Client: How does a small protein grip a site made of strand edges, loops and helices, where polar backbone groups lie among aromatic and charged side chains? My target is an SCP domain-containing protein from cartilaginous fish (Chondrichthyes), possibly just one domain of it.

Target sequence: MAVLKSLQTKLTESSTKAHNSYRKIHQAPPLTYNKEITKECQEWANYLAPAGKMEHSTTKNGENIWYKWATDLGEVFGKEAVDAWYNEIKDYNFNEPGFKSETGHFTQLVWKSTTEMGIAYAVHENVAIAVAQYSPAGNITNPSFFEENVLPPATSNTGLIAYW

Starting minibinder: DRIRLRFDEDGDFFIEFDGREYRFENDDEGRFVFELTDRRRNVTHSLVVDLTRNPDGSRTAVVTLTRPRRLNRQ

Predicted structure:
């Protein structure tokens, strides 16, 4: 329990830092870590991991869920889940903004008007679960919301940093 | 209880939803996008399955889930 609690803190800190590094690329303000949101994430992750299920919670917050199974989980790093969500950018067309399941984790991650987040992890046998929640929720499909909230990389028009 | 995930002893990965089973064999790799509809509730779940083989020969399955939201007028 004490080791697991220490690991949770380290995962949460690295995950939050990774979110904010990616958000900076997309001209989105950094998210503020919220302990109450994280508590909800932890309760949900603790439910999902032993159940072998993927399911959104009843939250009104935005919610990204990451499930990993491995023959040897080894080290579970907070950056890994966040990278998986962000890497959907390769499939996102900024000239046709909108929601798609293959890019919806990326768009929530960089959603400009979201201001707070929580994230928690649970591990059960060979399974790791990450649950992240976001307030106010992103991925709002009403007209113009994706265009206004999912901005292209700040360096994409210059090409400078994206090619180092 | 809605989307169940499991591996068997041979390393095959299974997604079970609404009485249906989607099987990925041990040597399957790649990214797969699923829209799973609960026809009784008219609710669609969108998930992404990413299957990789690690350099040490072990397997990793990453499954991610998110959903859109629509604001009501007024």

Consultant: It has to replace the hydrogen bonds those groups make with water while fitting the surface between them. All structures and outcomes here are model predictions, untested by experiment. We compare each design with the reference, the best so far, and every replacement is in the binder.

Client: What about A61M with R69K? Ala61 bonds backbone to backbone with target Trp69, and Arg69 bonds to two target loops, around Lys60 and Thr141.

Consultant: The pair is predicted to be tolerated, with no gain, so the reference stands. Met61 touches target Tyr67 and Trp69, while Lys69 keeps its backbone bonds but loses the Lys60 loop. These changes may offset each other.

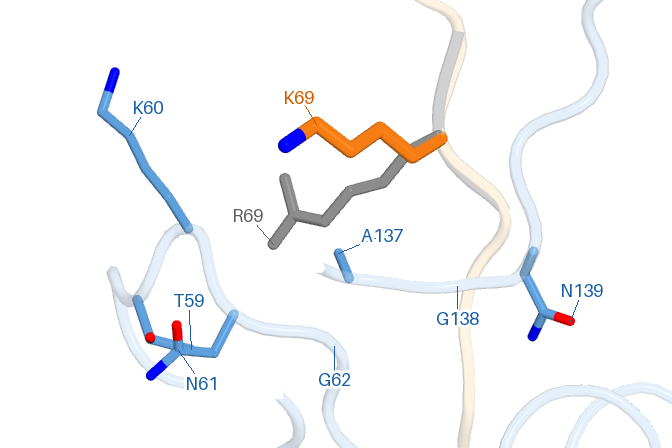
R69K beside target Thr59, Lys60, Asn61 and Asn139, with the old side chain gray, the new one orange and target residues blue. These views use one predicted model apiece and draw its polar contacts as dashes; only those that persist from model to model count as bonds in the text.

Client: And R59F? Arg59 only grazes target Trp69, Ala70 and Thr71.

Consultant: The predicted effect is neutral. Phe59 rests on target Trp69 and makes backbone bonds to Thr71, with no evident benefit.

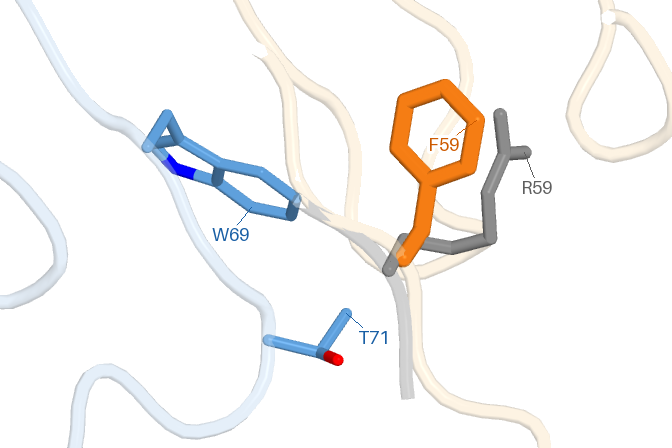
R59F with target Trp69 and Thr71.

Client: Take R31K, V63S and R67H. Arg31 forms salt bridges with target Glu88 and Asp91, Val63 lies against target Met54 and Tyr67, and Arg67 touches target His56 and bonds to the backbone beyond it.

Consultant: This design is predicted to bind more weakly. Lys31 bridges only to target Asp91, Ser63 loses target Tyr67 and their backbone bond, and His67 scarcely reaches the target. The binder's N-terminal backbone bonds also go. Any of these losses could matter.

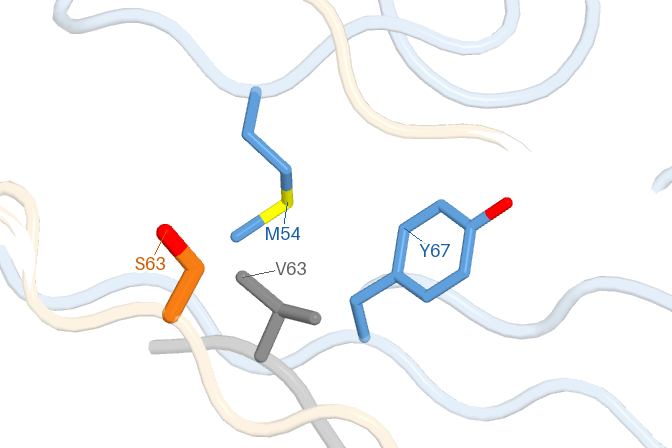
V63S with target Met54 and Tyr67.

Client: What of T66E and P68E? Thr66 bonds to target Glu63, Asn64 and His105 beside Gly104, and Pro68 touches target Phe99.

Consultant: The model finds it less likely to bind and gives no reliable pose. Two carboxylates may be hard to desolvate here, but there are no contacts to confirm that.

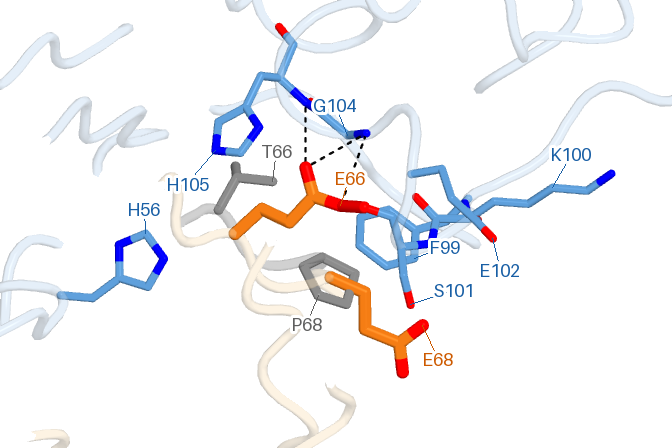
T66E and P68E near target His56, Phe99, Gly104 and His105.

Client: How about I3Q, L65V and T66R? Ile3 pairs with target Met54, Leu65 nestles among target Met54, Glu55, His56 and Ile65, and Thr66 has its hydrogen bonds.

Consultant: The predicted effect is strongly negative, again without a trustworthy pose. Arginine may be too large for threonine's place, though the other replacements could contribute.

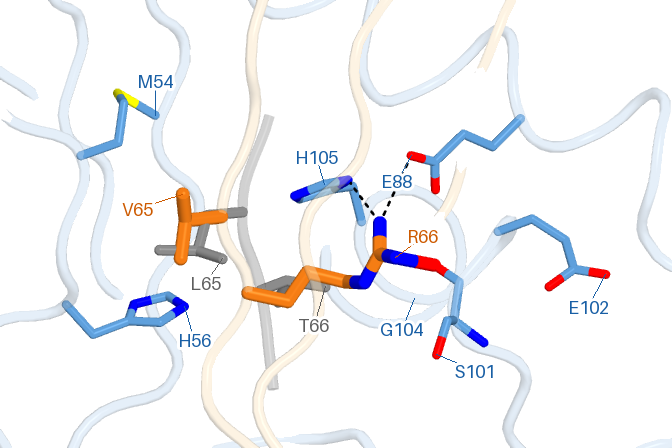
T66R and L65V near target Met54, His56, Gly104 and His105.

Client: R67Y alone? Arg67 leans on target His56 and bonds to the Ser57 and Thr59 backbone.

Consultant: It is level with the reference by the score. Tyr67 of the binder keeps the contact with target His56 but drops those bonds, suggesting they are dispensable.

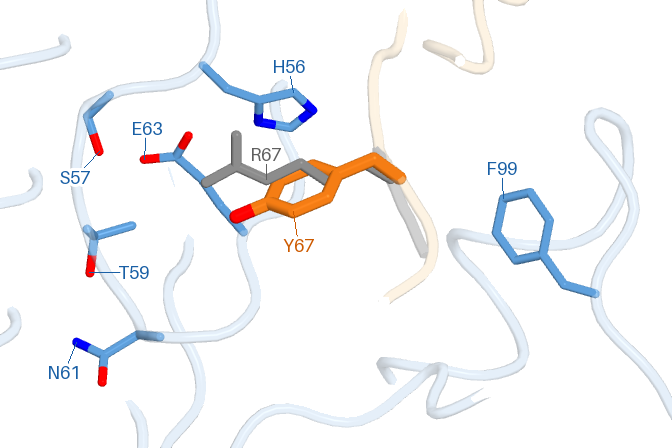
R67Y with target His56, Ser57 and Thr59.

Client: And P68F, where proline touches only target Phe99?

Consultant: That is predicted to bind more tightly and becomes the reference. Phe68 reaches target Phe99, Gly104, Asn139, Thr141 and Phe146. The ring probably fills a hollow that proline leaves mostly empty, burying nonpolar surface between two aromatic residues.

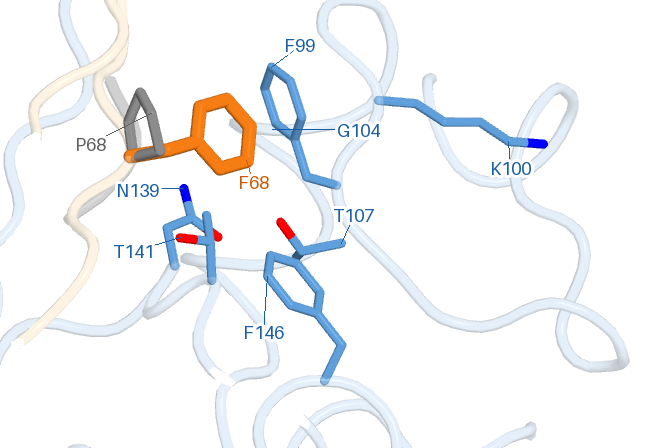
P68F among target Phe99, Gly104, Asn139, Thr141 and Phe146.

Client: What about L65M with T66E? Leu65 sits against target Met54, His56 and Ile65, and Thr66 bonds to target His56, Glu63, Asn64 and His105.

Consultant: The pair is inferior by the score. Met65 loses its packing against target Ile65. Glu66 gains a bond to target Asn139 but gives up His56, Glu63 and Asn64, plausibly because a long side chain cannot reproduce the geometry of a short hydroxyl.

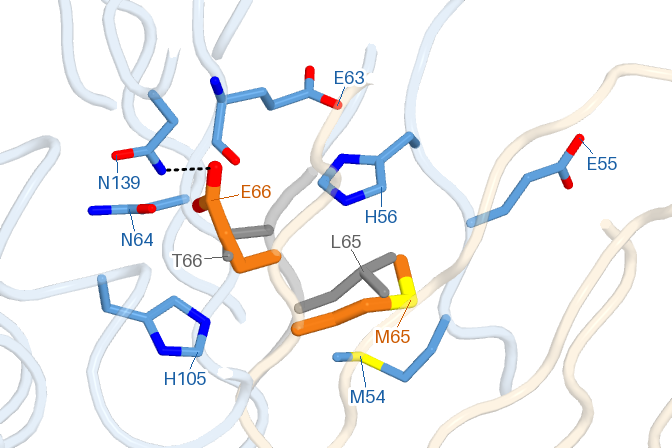
L65M and T66E with target Met54, His56, Glu63, Asn64, His105 and Asn139.

Client: R2V? Arg2 has no lasting contact with the target.

Consultant: This is predicted to be advantageous, and we carry it forward. Val2 settles against target Lys53 and Glu55. It may cover their hydrocarbon stems, while also removing a positive charge near the lysine.

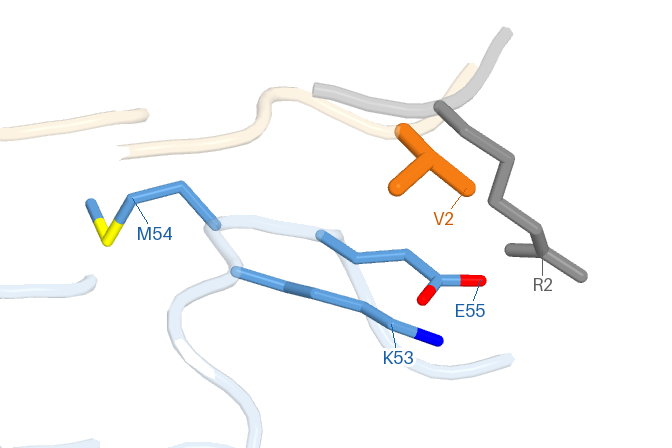
R2V with target Lys53, Met54 and Glu55.

Client: Consider R4Q and L71K. Arg4 lies near the like charge of target Lys53, and Leu71 touches target Ile140, with a backbone bond to Asn142.

Consultant: The predicted effect is negligible, so neither is kept. Gln4 now touches target Lys53, and Lys71 retains leucine's contacts. Removing that like charge brings no visible reward in this pair.

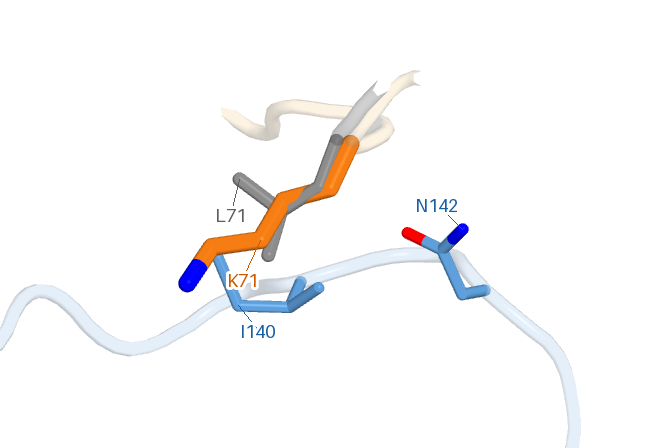
L71K with target Ile140 and Asn142.

Client: And R59L with T66H? In this reference Arg59 makes backbone bonds to target Thr71, while Thr66 bonds to target His56, Glu63, Asn64 and His105.

Consultant: This design is far less likely to bind, by the model. Leu59 just brushes target Trp69. His66 still touches target Gly104 and His105 but makes none of threonine's hydrogen bonds. Since position 59 accepts phenylalanine, the loss at 66 is the likelier cause.

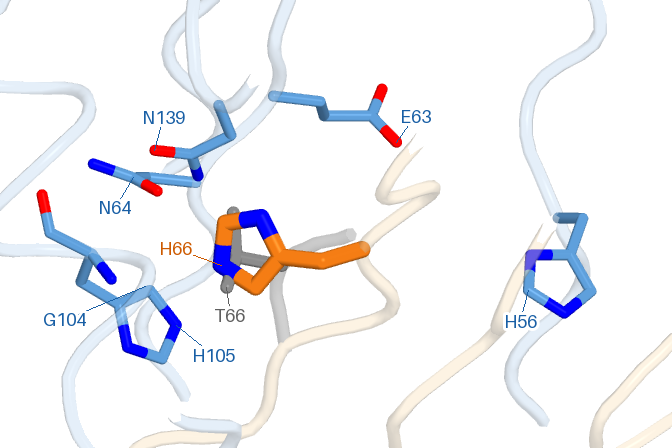
T66H with target His56, Glu63, Asn64, Gly104 and His105.

Client: What happens with R31H and T64S? Arg31 bridges to target Glu88 and bonds to the Glu102 backbone. Thr64 contacts target Trp66, Trp85 and His105.

Consultant: The design is superior by the score and takes over as the reference. Yet His31 makes no stable contact, and Ser64 touches only target His105, which binder Val48 now reaches too. The contacts don't explain the gain.

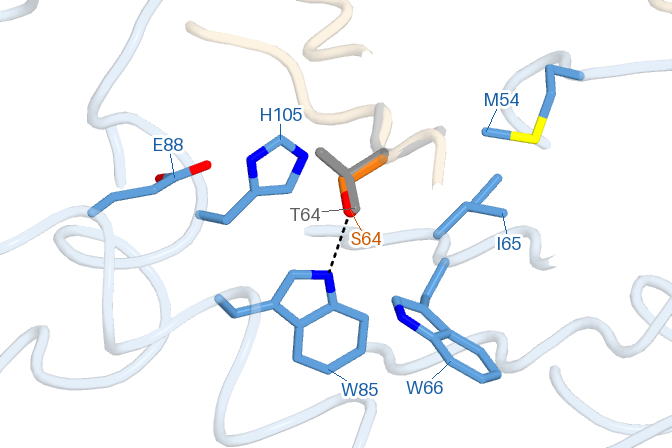
T64S with target Trp66, Trp85, Glu88 and His105.

Client: H45T and A61L? His45 hardly meets target His56, and Ala61 offers only its backbone bond to target Trp69.

Consultant: The predicted effect is positive, and both are carried forward. Thr45 rests against target His56, and Leu61 adds side-chain contact with target Trp69. Either could help by covering a ring.

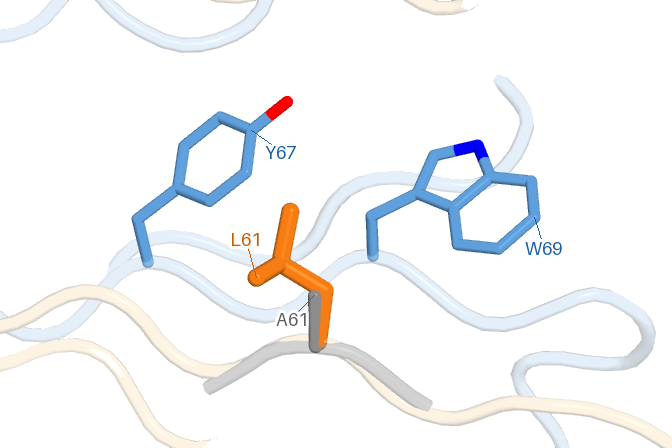
A61L with target Tyr67 and Trp69.

Client: What about L65M by itself, given leucine's place among target Met54, Glu55, His56 and Ile65?

Consultant: It is predicted to be tolerated, without displacing the reference. Met65 keeps the backbone bonds and all the packing except against target Ile65. That points to T66E as the problem in the earlier pair.

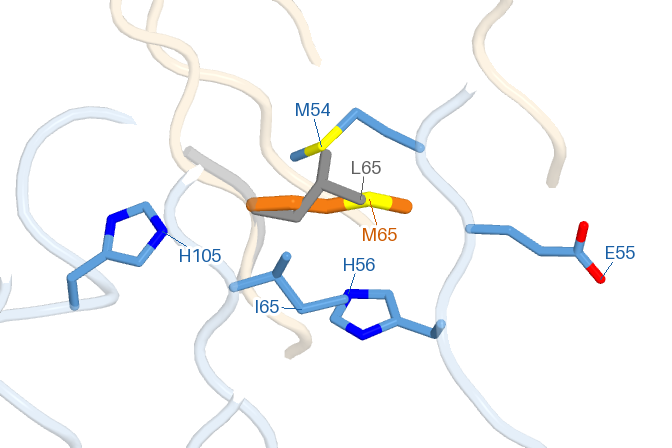
L65M with target Met54, Glu55, His56, Ile65 and His105.

Client: Now L61M, V62T and F68S. Leu61 covers target Trp69, Val62 touches target Trp66 and Lys68, and Phe68 spans target Phe99 to Phe146.

Consultant: Together they are predicted to be damaging. Met61 shifts to target Tyr67, Thr62 keeps valine's partners, and Ser68 reaches only target Phe99 and Asn139. Emptying the hollow is a likely cost, though not necessarily the only one.

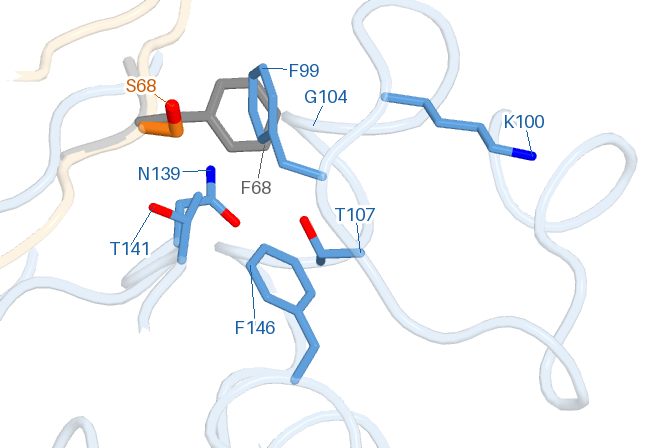
F68S among target Phe99, Gly104, Asn139, Thr141 and Phe146.

Client: And H31R, where histidine makes no stable contact?

Consultant: Predicted binding is about unchanged, so the reference stays. Arg31 regains its bridge to target Glu88 and its bond to Glu102, perhaps repaying only the cost of shedding water. This suggests that T64S supplied the earlier gain.

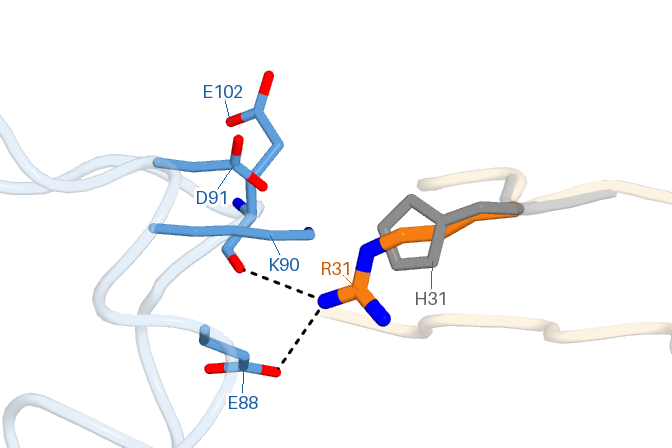
H31R with target Glu88, Lys90, Asp91 and Glu102.

Client: V2R with V63I? Val2 touches target Lys53 and Glu55, and Val63 touches target Met54 and Tyr67.

Consultant: Weaker binding is predicted. Ile63 keeps valine's contacts, whereas Arg2 loses hold of the target. Undoing R2V could account for the result, although a cost from isoleucine is not excluded.

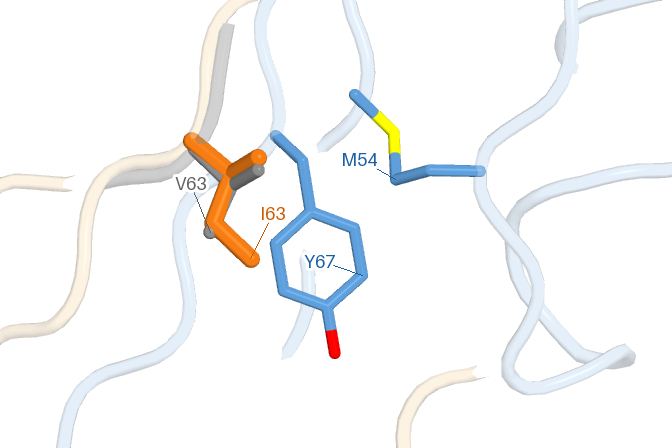
V63I with target Met54 and Tyr67.

Client: What does L61A do, with leucine lying on target Trp69?

Consultant: Its predicted effect is negative. Ala61 keeps the backbone bond but no longer covers the indole, which supports a real contribution from leucine. Methionine also reached that ring when paired with R69K, without a gain, so shape may matter as well.

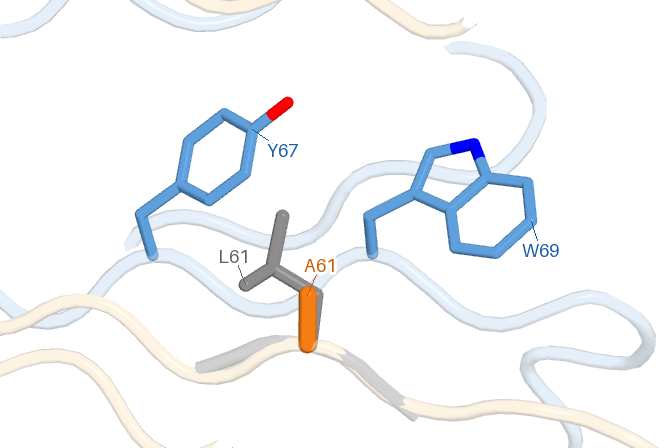
L61A with target Tyr67 and Trp69.

Client: And L5Y, H31R and V43T? Leu5 bonds to the backbone of target Gly52 and touches Tyr67, while His31 and Val43 have no consistent partners.

Consultant: By the model, this design is more likely to bind, and it becomes the reference. Tyr5 keeps the backbone bond and spreads over target Gly52, Lys53, Met54 and Trp69. Binder Phe13 and Val63 now reach that tryptophan too. Arg31 bridges to target Glu88 and Asp91, and Thr43 stays clear. The enlarged aromatic cluster is a plausible cause, but L5Y is never seen alone.

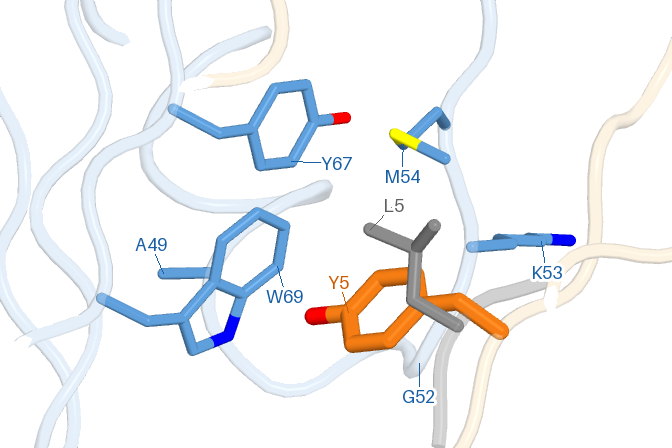
L5Y with target Gly52, Lys53, Met54, Tyr67 and Trp69.

Client: Which design is best overall?

Consultant: This last one, which is far superior to the start by the score and has a confidently predicted interface. It carries R2V, L5Y, V43T, H45T, A61L, T64S and P68F, with Arg31 restored.

Final sequence: DVIRYRFDEDGDFFIEFDGREYRFENDDEGRFVFELTDRRRNTTTSLVVDLTRNPDGSRTLVVSLTRFRRLNRQ

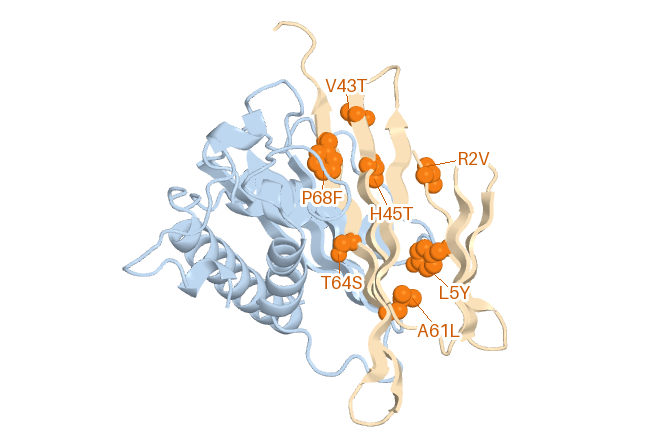
The final complex, with the target pale blue, the binder pale orange and side chains that differ from the start as orange spheres.

Client: So what does this target want from a binder?

Consultant: The predictions favor a strand that pairs with the target's backbone at Ile65, Tyr67 and Trp69, through binder positions 65, 63 and 61. Along it they favor leucine at 61, valine at 63, probably serine at 64, and leucine or methionine at 65. Thr66 appears central, a small polar residue bonding to target Glu63 and Asn64, and position 68 prefers phenylalanine between target Phe99 and Phe146. At the binder's N-terminus, they favor valine at 2 and probably tyrosine at 5, covering the target's Gly52 to Glu55 loop.

They give little reward for the salt bridge from binder position 31 alone, or for an aromatic ring at 59 or 67. They argue against arginine at 2, alanine at 61, and small or charged residues at 68. Above all, they disfavor bulk or charge at 66, where every design with glutamate, arginine or histidine falls behind, albeit always alongside other replacements.